# Side-chain replacements in a nanobody against an Aquificae plasmid stabilization protein

The target is a plasmid stabilization system protein from Aquificae, or possibly one domain of it: MYKLLISEVAEKDLEKFSVDERIFIAEKLKYLAENFEVLKRTKKVKKLQGYDNYYRFIISRKIRAIFETEDNKLIILILRVGKRKDIYKDLDL

The starting binder is a nanobody (VHH) of 115 residues: QLQLVESGGGLVQAGGSMRLSCAASRNILFMDVGWHRQAPGKQRELVAKIDILGTDYADSVKGRFTISRDNTKNTVYLQMNSLKVEDTAVYYCAAERSSSPTPYWGQGTQVTVSS

Folding the sequences together gives this model.
Amino acid sequence: MYKLLISEVAEKDLEKFSVDERIFIAEKLKYLAENFEVLKRTKKVKKLQGYDNYYRFIISRKIRAIFETEDNKLIILILRVGKRKDIYKDLDL
Amino acid sequence: QLQLVESGGGLVQAGGSMRLSCAASRNILFMDVGWHRQAPGKQRELVAKIDILGTDYADSVKGRFTISRDNTKNTVYLQMNSLKVEDTAVYYCAAERSSSPTPYWGQGTQVTVSS
């Protein structure tokens, strides 16, 4: 099972969601951490072009998370959480 | 600044039950939250912790204590059952972001178990 860490930027992203949305997101991120090896073979998890260790996870139809993994440490670091139309706006940094 | 306020402590007979609350001034759903305790003359010890992945307990309290949270109230609880005199301590709530090693501490609440 992967250890799940939340970046400072993702913490700020999460504040933009309602209480009910944050609870839903937490359950989905838990699901990601528990099932990452299986999920990375599905459409729910997609490796991002131009980044070897960055992935996008589909939380719901309109909500995405961007995360990275740490090699051999079994760590998922959530980098961003947001709406699918906005989620990529700061990744060039 | 995150503030943590413990409540629910007091005097209870051995074998009894007590529920502690840790109220946070802001959202703690994505933080690592724990209860620690310090008995007179002893070092502070972790009792229980909770994050979004699950819970963990010190061996001395497994099966007797349950950590839980109410995400709508920014509150974490410690349900203490089958209390023993050796559970007497000041109980502290602590919260820690995964992005920062610096925990926030509450002021503590006294739990006294009489035989």

The site combines a strand carrying target L4, L5 and I6, a helix carrying E8, E11 and L14, and a helical face formed by R22, I23, A26 and K30. The binder meets the helical face with L29 and F30 of its first binding loop, CDR1, and with framework residue N71. In CDR2, I52 and L53 rest on target L4, while CDR3 residues R97, S98 and S99 meet the strand and the two glutamates.

Residues are numbered sequentially along each chain, without an antibody numbering scheme. All structures and binding effects here are computed, so experiments might show something different. Each variant is made from, and compared with, the best design so far, called the parent sequence.

## The nonpolar residues of CDR1 and CDR2

The variant combining L29→S, F30→I and I52→L probably binds far less strongly than the parent sequence, according to the prediction. In the parent, binder L29 lies against target R22, I23 and A26, F30 against I6, L14, R22 and A26, and I52 against L4. The variant cannot be placed reliably on the target, and the loss cannot be assigned to any one replacement.

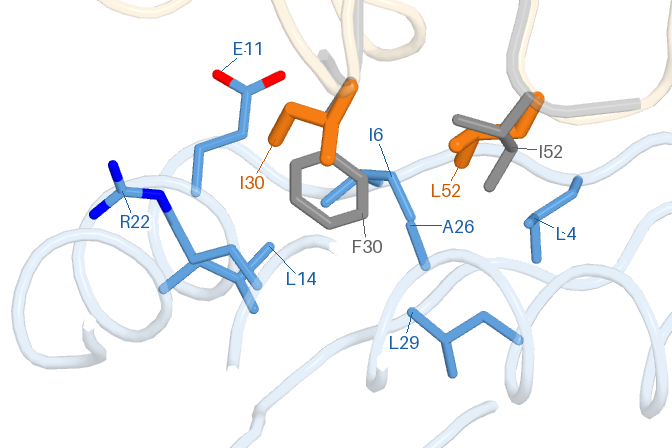
Binder F30→I and I52→L are shown near target L4, I6, L14 and A26, with old side chains gray, new ones orange and target residues blue. These views use one predicted model apiece and draw its polar contacts as dashes; the text follows the consensus of the predictions, so the two can differ.

A quick look at I52→V suggests that it hurts predicted binding. Binder I52 touches target L4, and valine keeps its branched shape but is one carbon smaller. That carbon may matter to the fit, although the modelled complex is too uncertain to show how.

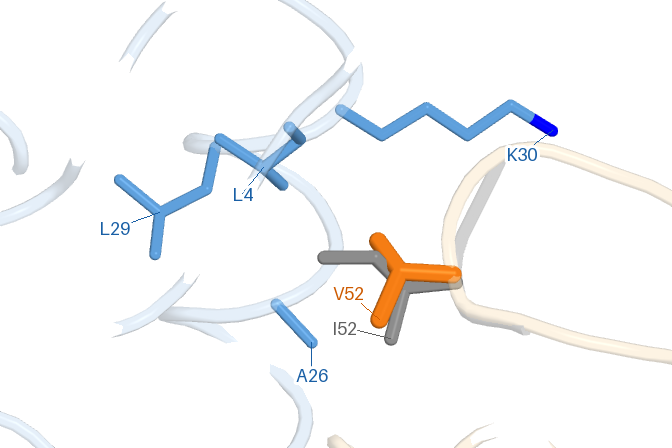
Binder I52→V is shown beside target L4, A26, L29 and K30.

## The target strand and the surroundings of R22

Taken alone, S98→M may well make the modelled binding less tight than that of the parent sequence. Binder S98 rests against target L5 and forms a hydrogen bond with the backbone of I6. Methionine touches I6 but loses that bond, which is a plausible cause. A new salt bridge from binder R26 to target E15 apparently does not compensate.

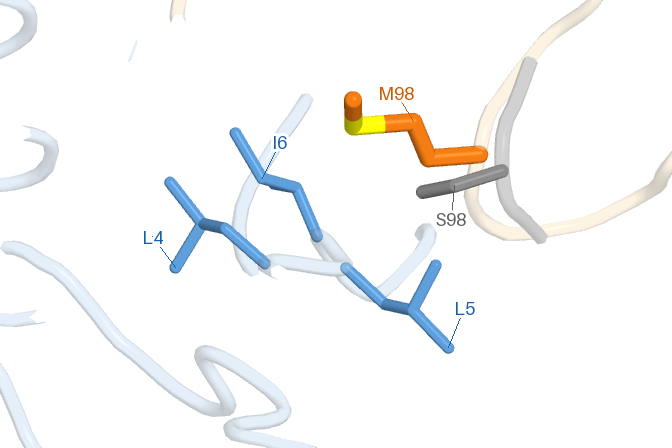
Binder S98→M is shown along target L4, L5 and I6.

According to the prediction, the N27→W variant binds worse than the parent sequence. Binder N27 only grazes target R22, whereas tryptophan lies against both L14 and R22. Binder F30 gains target L29 but loses R22, and binder I52 gains target A26. The large ring may disturb neighbouring packing enough to outweigh what it adds.

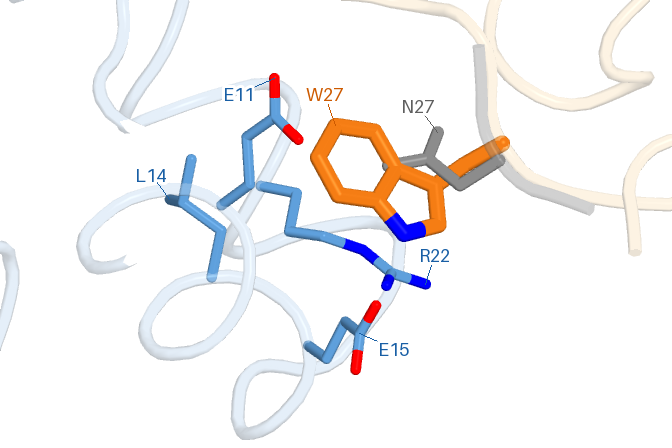
Binder N27→W is shown with target E11, L14, E15 and R22.

The S99→T variant is predicted to bind more strongly. Serine contacts target E8, while threonine settles against target L5, and binder L53 gives up its contact with target K3. Threonine keeps the hydroxyl and adds a methyl group, so a little more nonpolar surface probably suits this position. T99 is carried forward in the new parent sequence.

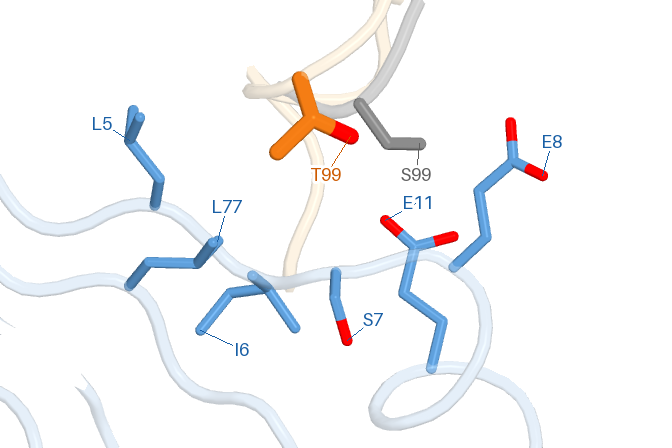
Binder S99→T is shown among target L5, I6, S7, E8 and L77.

On this new parent, S98→M again seems to hurt computed binding. Methionine now touches both target L5 and I6, but it still lacks serine's hydrogen bond to the I6 backbone. Extra nonpolar contact appears to be a poor exchange for satisfying a polar backbone group.

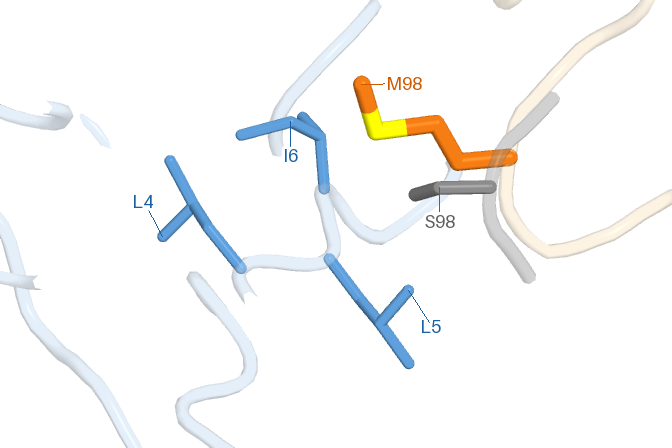
Binder S98→M is shown next to target L4, L5 and I6.

## Contacts across the three loops

Taken together, I52→W, L53→Y and R97→K are expected to give far weaker binding than the parent sequence. In the parent, binder I52 and L53 share target L4, L53 also reaches K30, and binder R97 forms a salt bridge with target E11. No dependable arrangement emerges for the variant. Two adjacent aromatic rings might crowd CDR2, but their effect cannot be separated from that of the lysine.

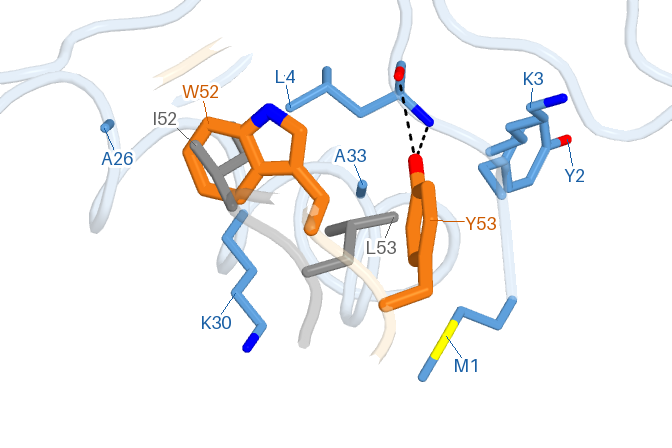
Binder I52→W and L53→Y are shown near target K3, L4, A26 and K30.

The prediction has the variant with I28→V, T99→S and P103→Y binding worse than the parent sequence. Binder positions 28 and 103 make no lasting target contact before or after replacement. At position 99, packing against target L5 gives way to a hydrogen bond with the I6 backbone. The result agrees with the earlier preference for threonine over serine, though the other replacements may contribute.

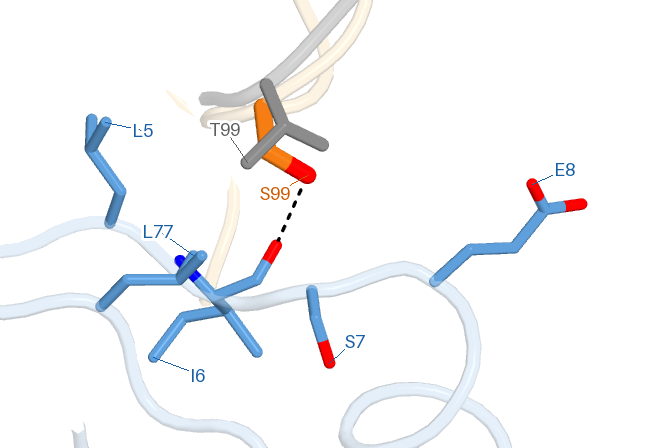
Binder T99→S is shown with target L5, I6, S7, E8 and L77.

The L29→F variant probably binds far less strongly, as modelled. Binder L29 fits against target R22, I23 and A26, whereas the phenylalanine variant has no trustworthy placement. Both side chains are hydrophobic, so shape is the likelier explanation: a broad, rigid ring may not fit where branched leucine does.

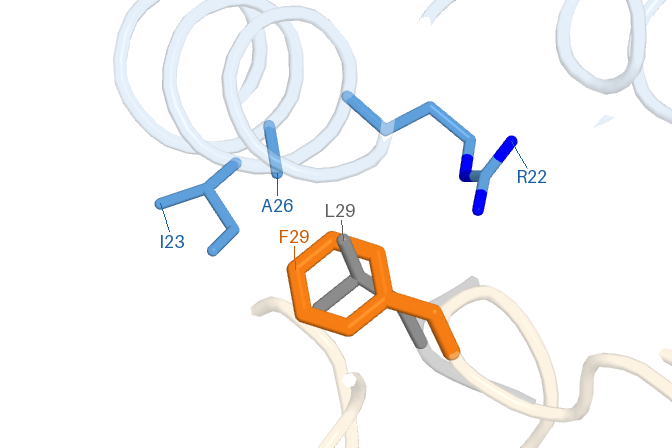
Binder L29→F is shown against target R22, I23 and A26.

## The acidic patch and the adjoining strand

On a first reading, R97→S seems to hurt predicted binding. Arginine lies along target E8 and E11 and forms a salt bridge with E11, while serine offers only a hydrogen bond to E11. Elsewhere, binder R26 gains a salt bridge with target E15, and binder T72 loses contact with target V19. Serine is probably too short to cover this part of the helix.

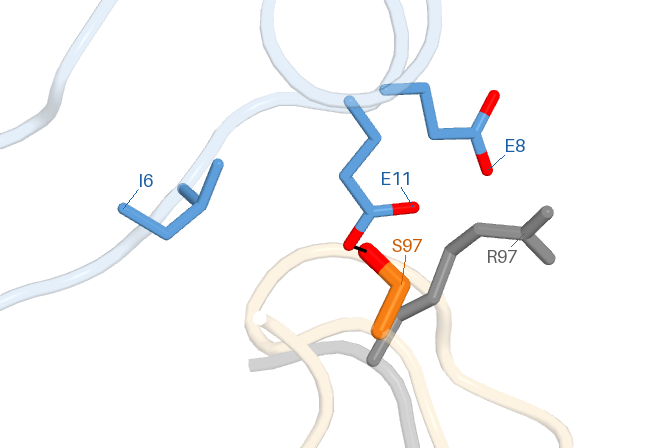
Binder R97→S is shown near target I6, E8 and E11.

As a group, R97→G, T99→S and P103→Y may well leave computed binding far weaker than in the parent sequence. They remove the arginine that meets target E8 and E11 and the threonine that meets L5, while binder P103 has no stable contact to lose. Glycine could also loosen CDR3, but the variant's position on the target is uncertain and no single cause is isolated.

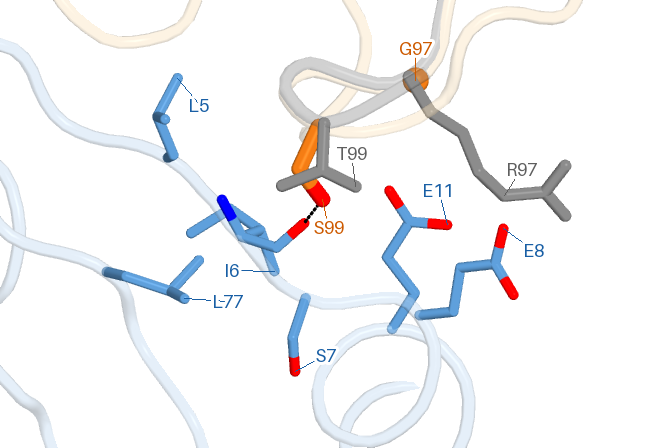
Binder R97→G and T99→S are shown with target L5, I6, E8 and E11.

According to the prediction, the D32→F variant binds better than the parent sequence. In CDR1, D32 has no persistent target contact, and phenylalanine only brushes target L4 and L5, so the contacts explain little. Exchanging a charge for a nonpolar ring near these leucines may be favorable, or the ring may support the binder's loops. F32 joins T99 in the parent sequence.

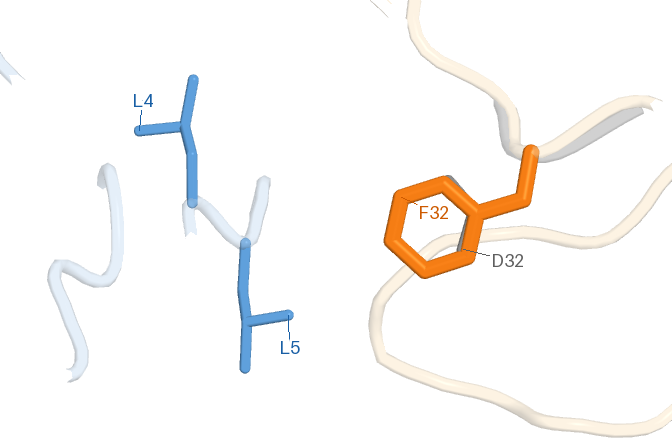
Binder D32→F is shown beside target L4 and L5.

In this background, the R97→S variant is again expected to bind less strongly. Binder R97 now packs against both target E8 and E11 and forms salt bridges with them. Serine replaces all this with a hydrogen bond to E11, which again suggests that a short polar side chain is not enough.

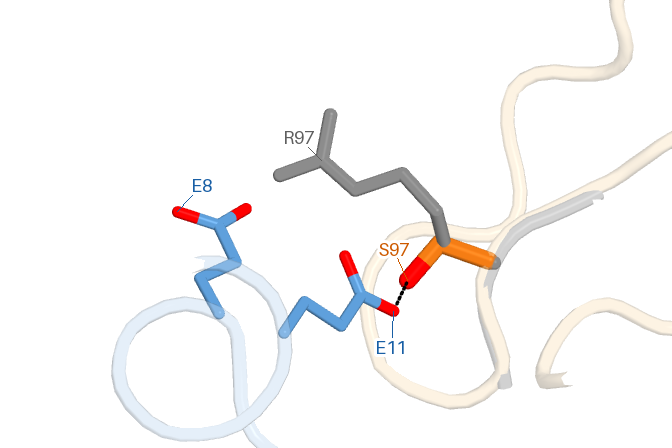
Binder R97→S is shown facing target E8 and E11.

Revisited in the current parent, I52→V still seems to hurt modelled binding. Isoleucine touches target L4 and A26, and valine keeps both and adds K30. The contacts therefore do not account for the loss, although the smaller side chain may fill the space less snugly.

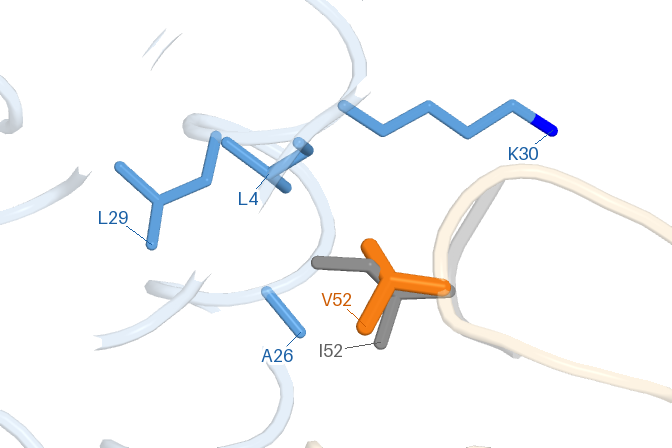
Binder I52→V is shown among target L4, A26, L29 and K30.

## CDR1 and CDR3 along the helices and strand

Taken together, N27→D, E96→R and T99→I may well give tighter predicted binding than the parent sequence. Binder D27 turns a glancing contact with target R22 into a salt bridge. Binder I99 packs against target S7 and E8, where T99 had come to touch its neighbours only lightly. Position 96 has no steady target contact with either charge. Charge pairing and fuller packing are both plausible contributors, but no variant separates the three replacements. All three pass into the parent sequence.

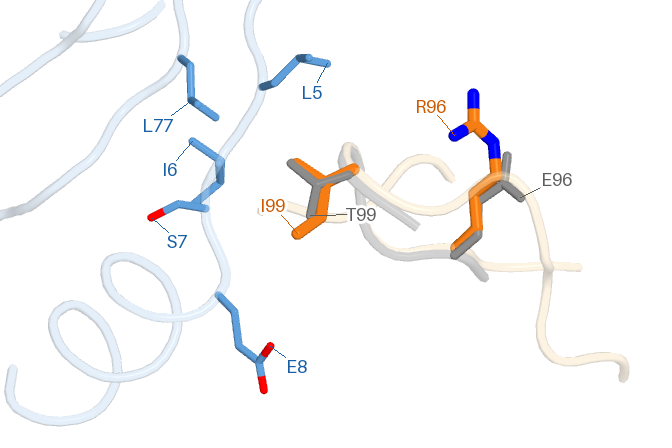
Binder T99→I and E96→R are shown with target L5, S7, E8 and L77.

By the prediction, the R97→Y variant binds about as well as the parent sequence. Tyrosine loses the salt bridges to target E8 and E11 but still lies against E11, and binder F30 gains contact with target I25. Set beside the serine variants, this suggests that a large side chain covering E11 matters more than positive charge itself. The parent keeps R97.

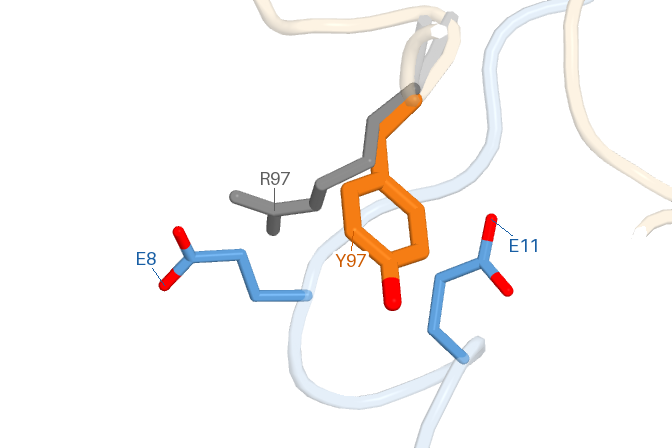
Binder R97→Y is shown next to target E8 and E11.

The L29→Y variant is predicted to bind far less strongly. Tyrosine retains leucine's contacts with target I23 and A26 but loses R22. Phenylalanine fares similarly at this binder position, so the ring is a likelier cause than the hydroxyl.

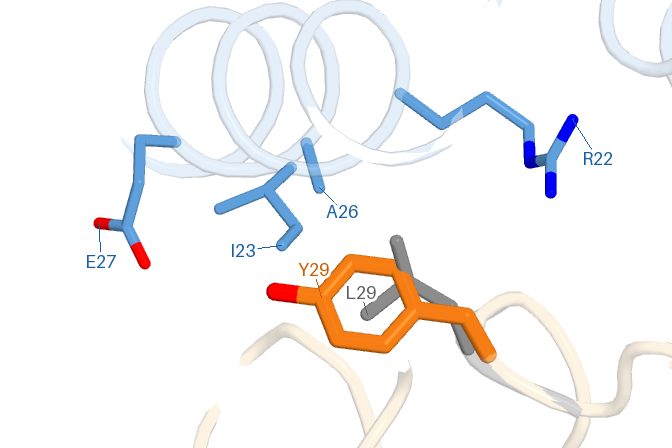
Binder L29→Y is shown near target R22, I23, A26 and E27.

A brief look at S98→D suggests that it greatly hurts computed binding. Aspartate stays against target L5 but loses the hydrogen bond to the I6 backbone. Binder R97 also loses its packing and salt bridge with target E8, and binder I52 loses target A26. A carboxylate is costly to bury and normally cannot donate a hydrogen bond, which may unsettle the wider interface.

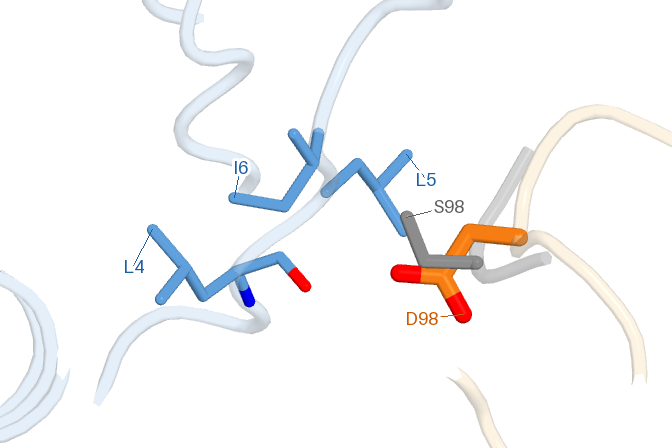
Binder S98→D is shown along target L4, L5 and I6.

## The whole interface

The best design carries N27→D, D32→F, E96→R and S99→I, the last by way of threonine. It is predicted to bind far better than the starting nanobody, and its interface is modelled with confidence.

Its sequence is: QLQLVESGGGLVQAGGSMRLSCAASRDILFMFVGWHRQAPGKQRELVAKIDILGTDYADSVKGRFTISRDNTKNTVYLQMNSLKVEDTAVYYCAARRSISPTPYWGQGTQVTVSS

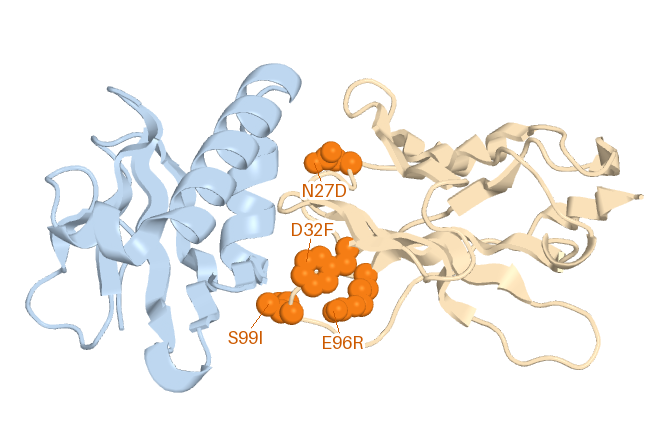
The whole final complex is shown with the target pale blue, the binder pale orange and the side chains that differ from the start as orange spheres.

The predictions favor a closely fitted nonpolar core. Binder L29 lies on target R22, I23 and A26, with N71 also on I23, while F30 reaches I6 and L14, and I52 and L53 cover L4. Leucine is preferred to aromatic rings at position 29, and isoleucine to valine at 52. The case for F30 and L53 rests mainly on their contacts, since neither is replaced alone.

Around this core, the predictions favor serine at binder position 98, bonded to the backbone of target I6, and a large side chain at 97, arginine or tyrosine, against target E11. Phenylalanine is preferred to aspartate at 32, and threonine to serine at 99. Binder I99, R96 and the D27 that pairs with target R22 are supported only as a set. The replacements to avoid are phenylalanine or tyrosine at 29, tryptophan at 27, valine at 52, serine at 97, and methionine or aspartate at 98.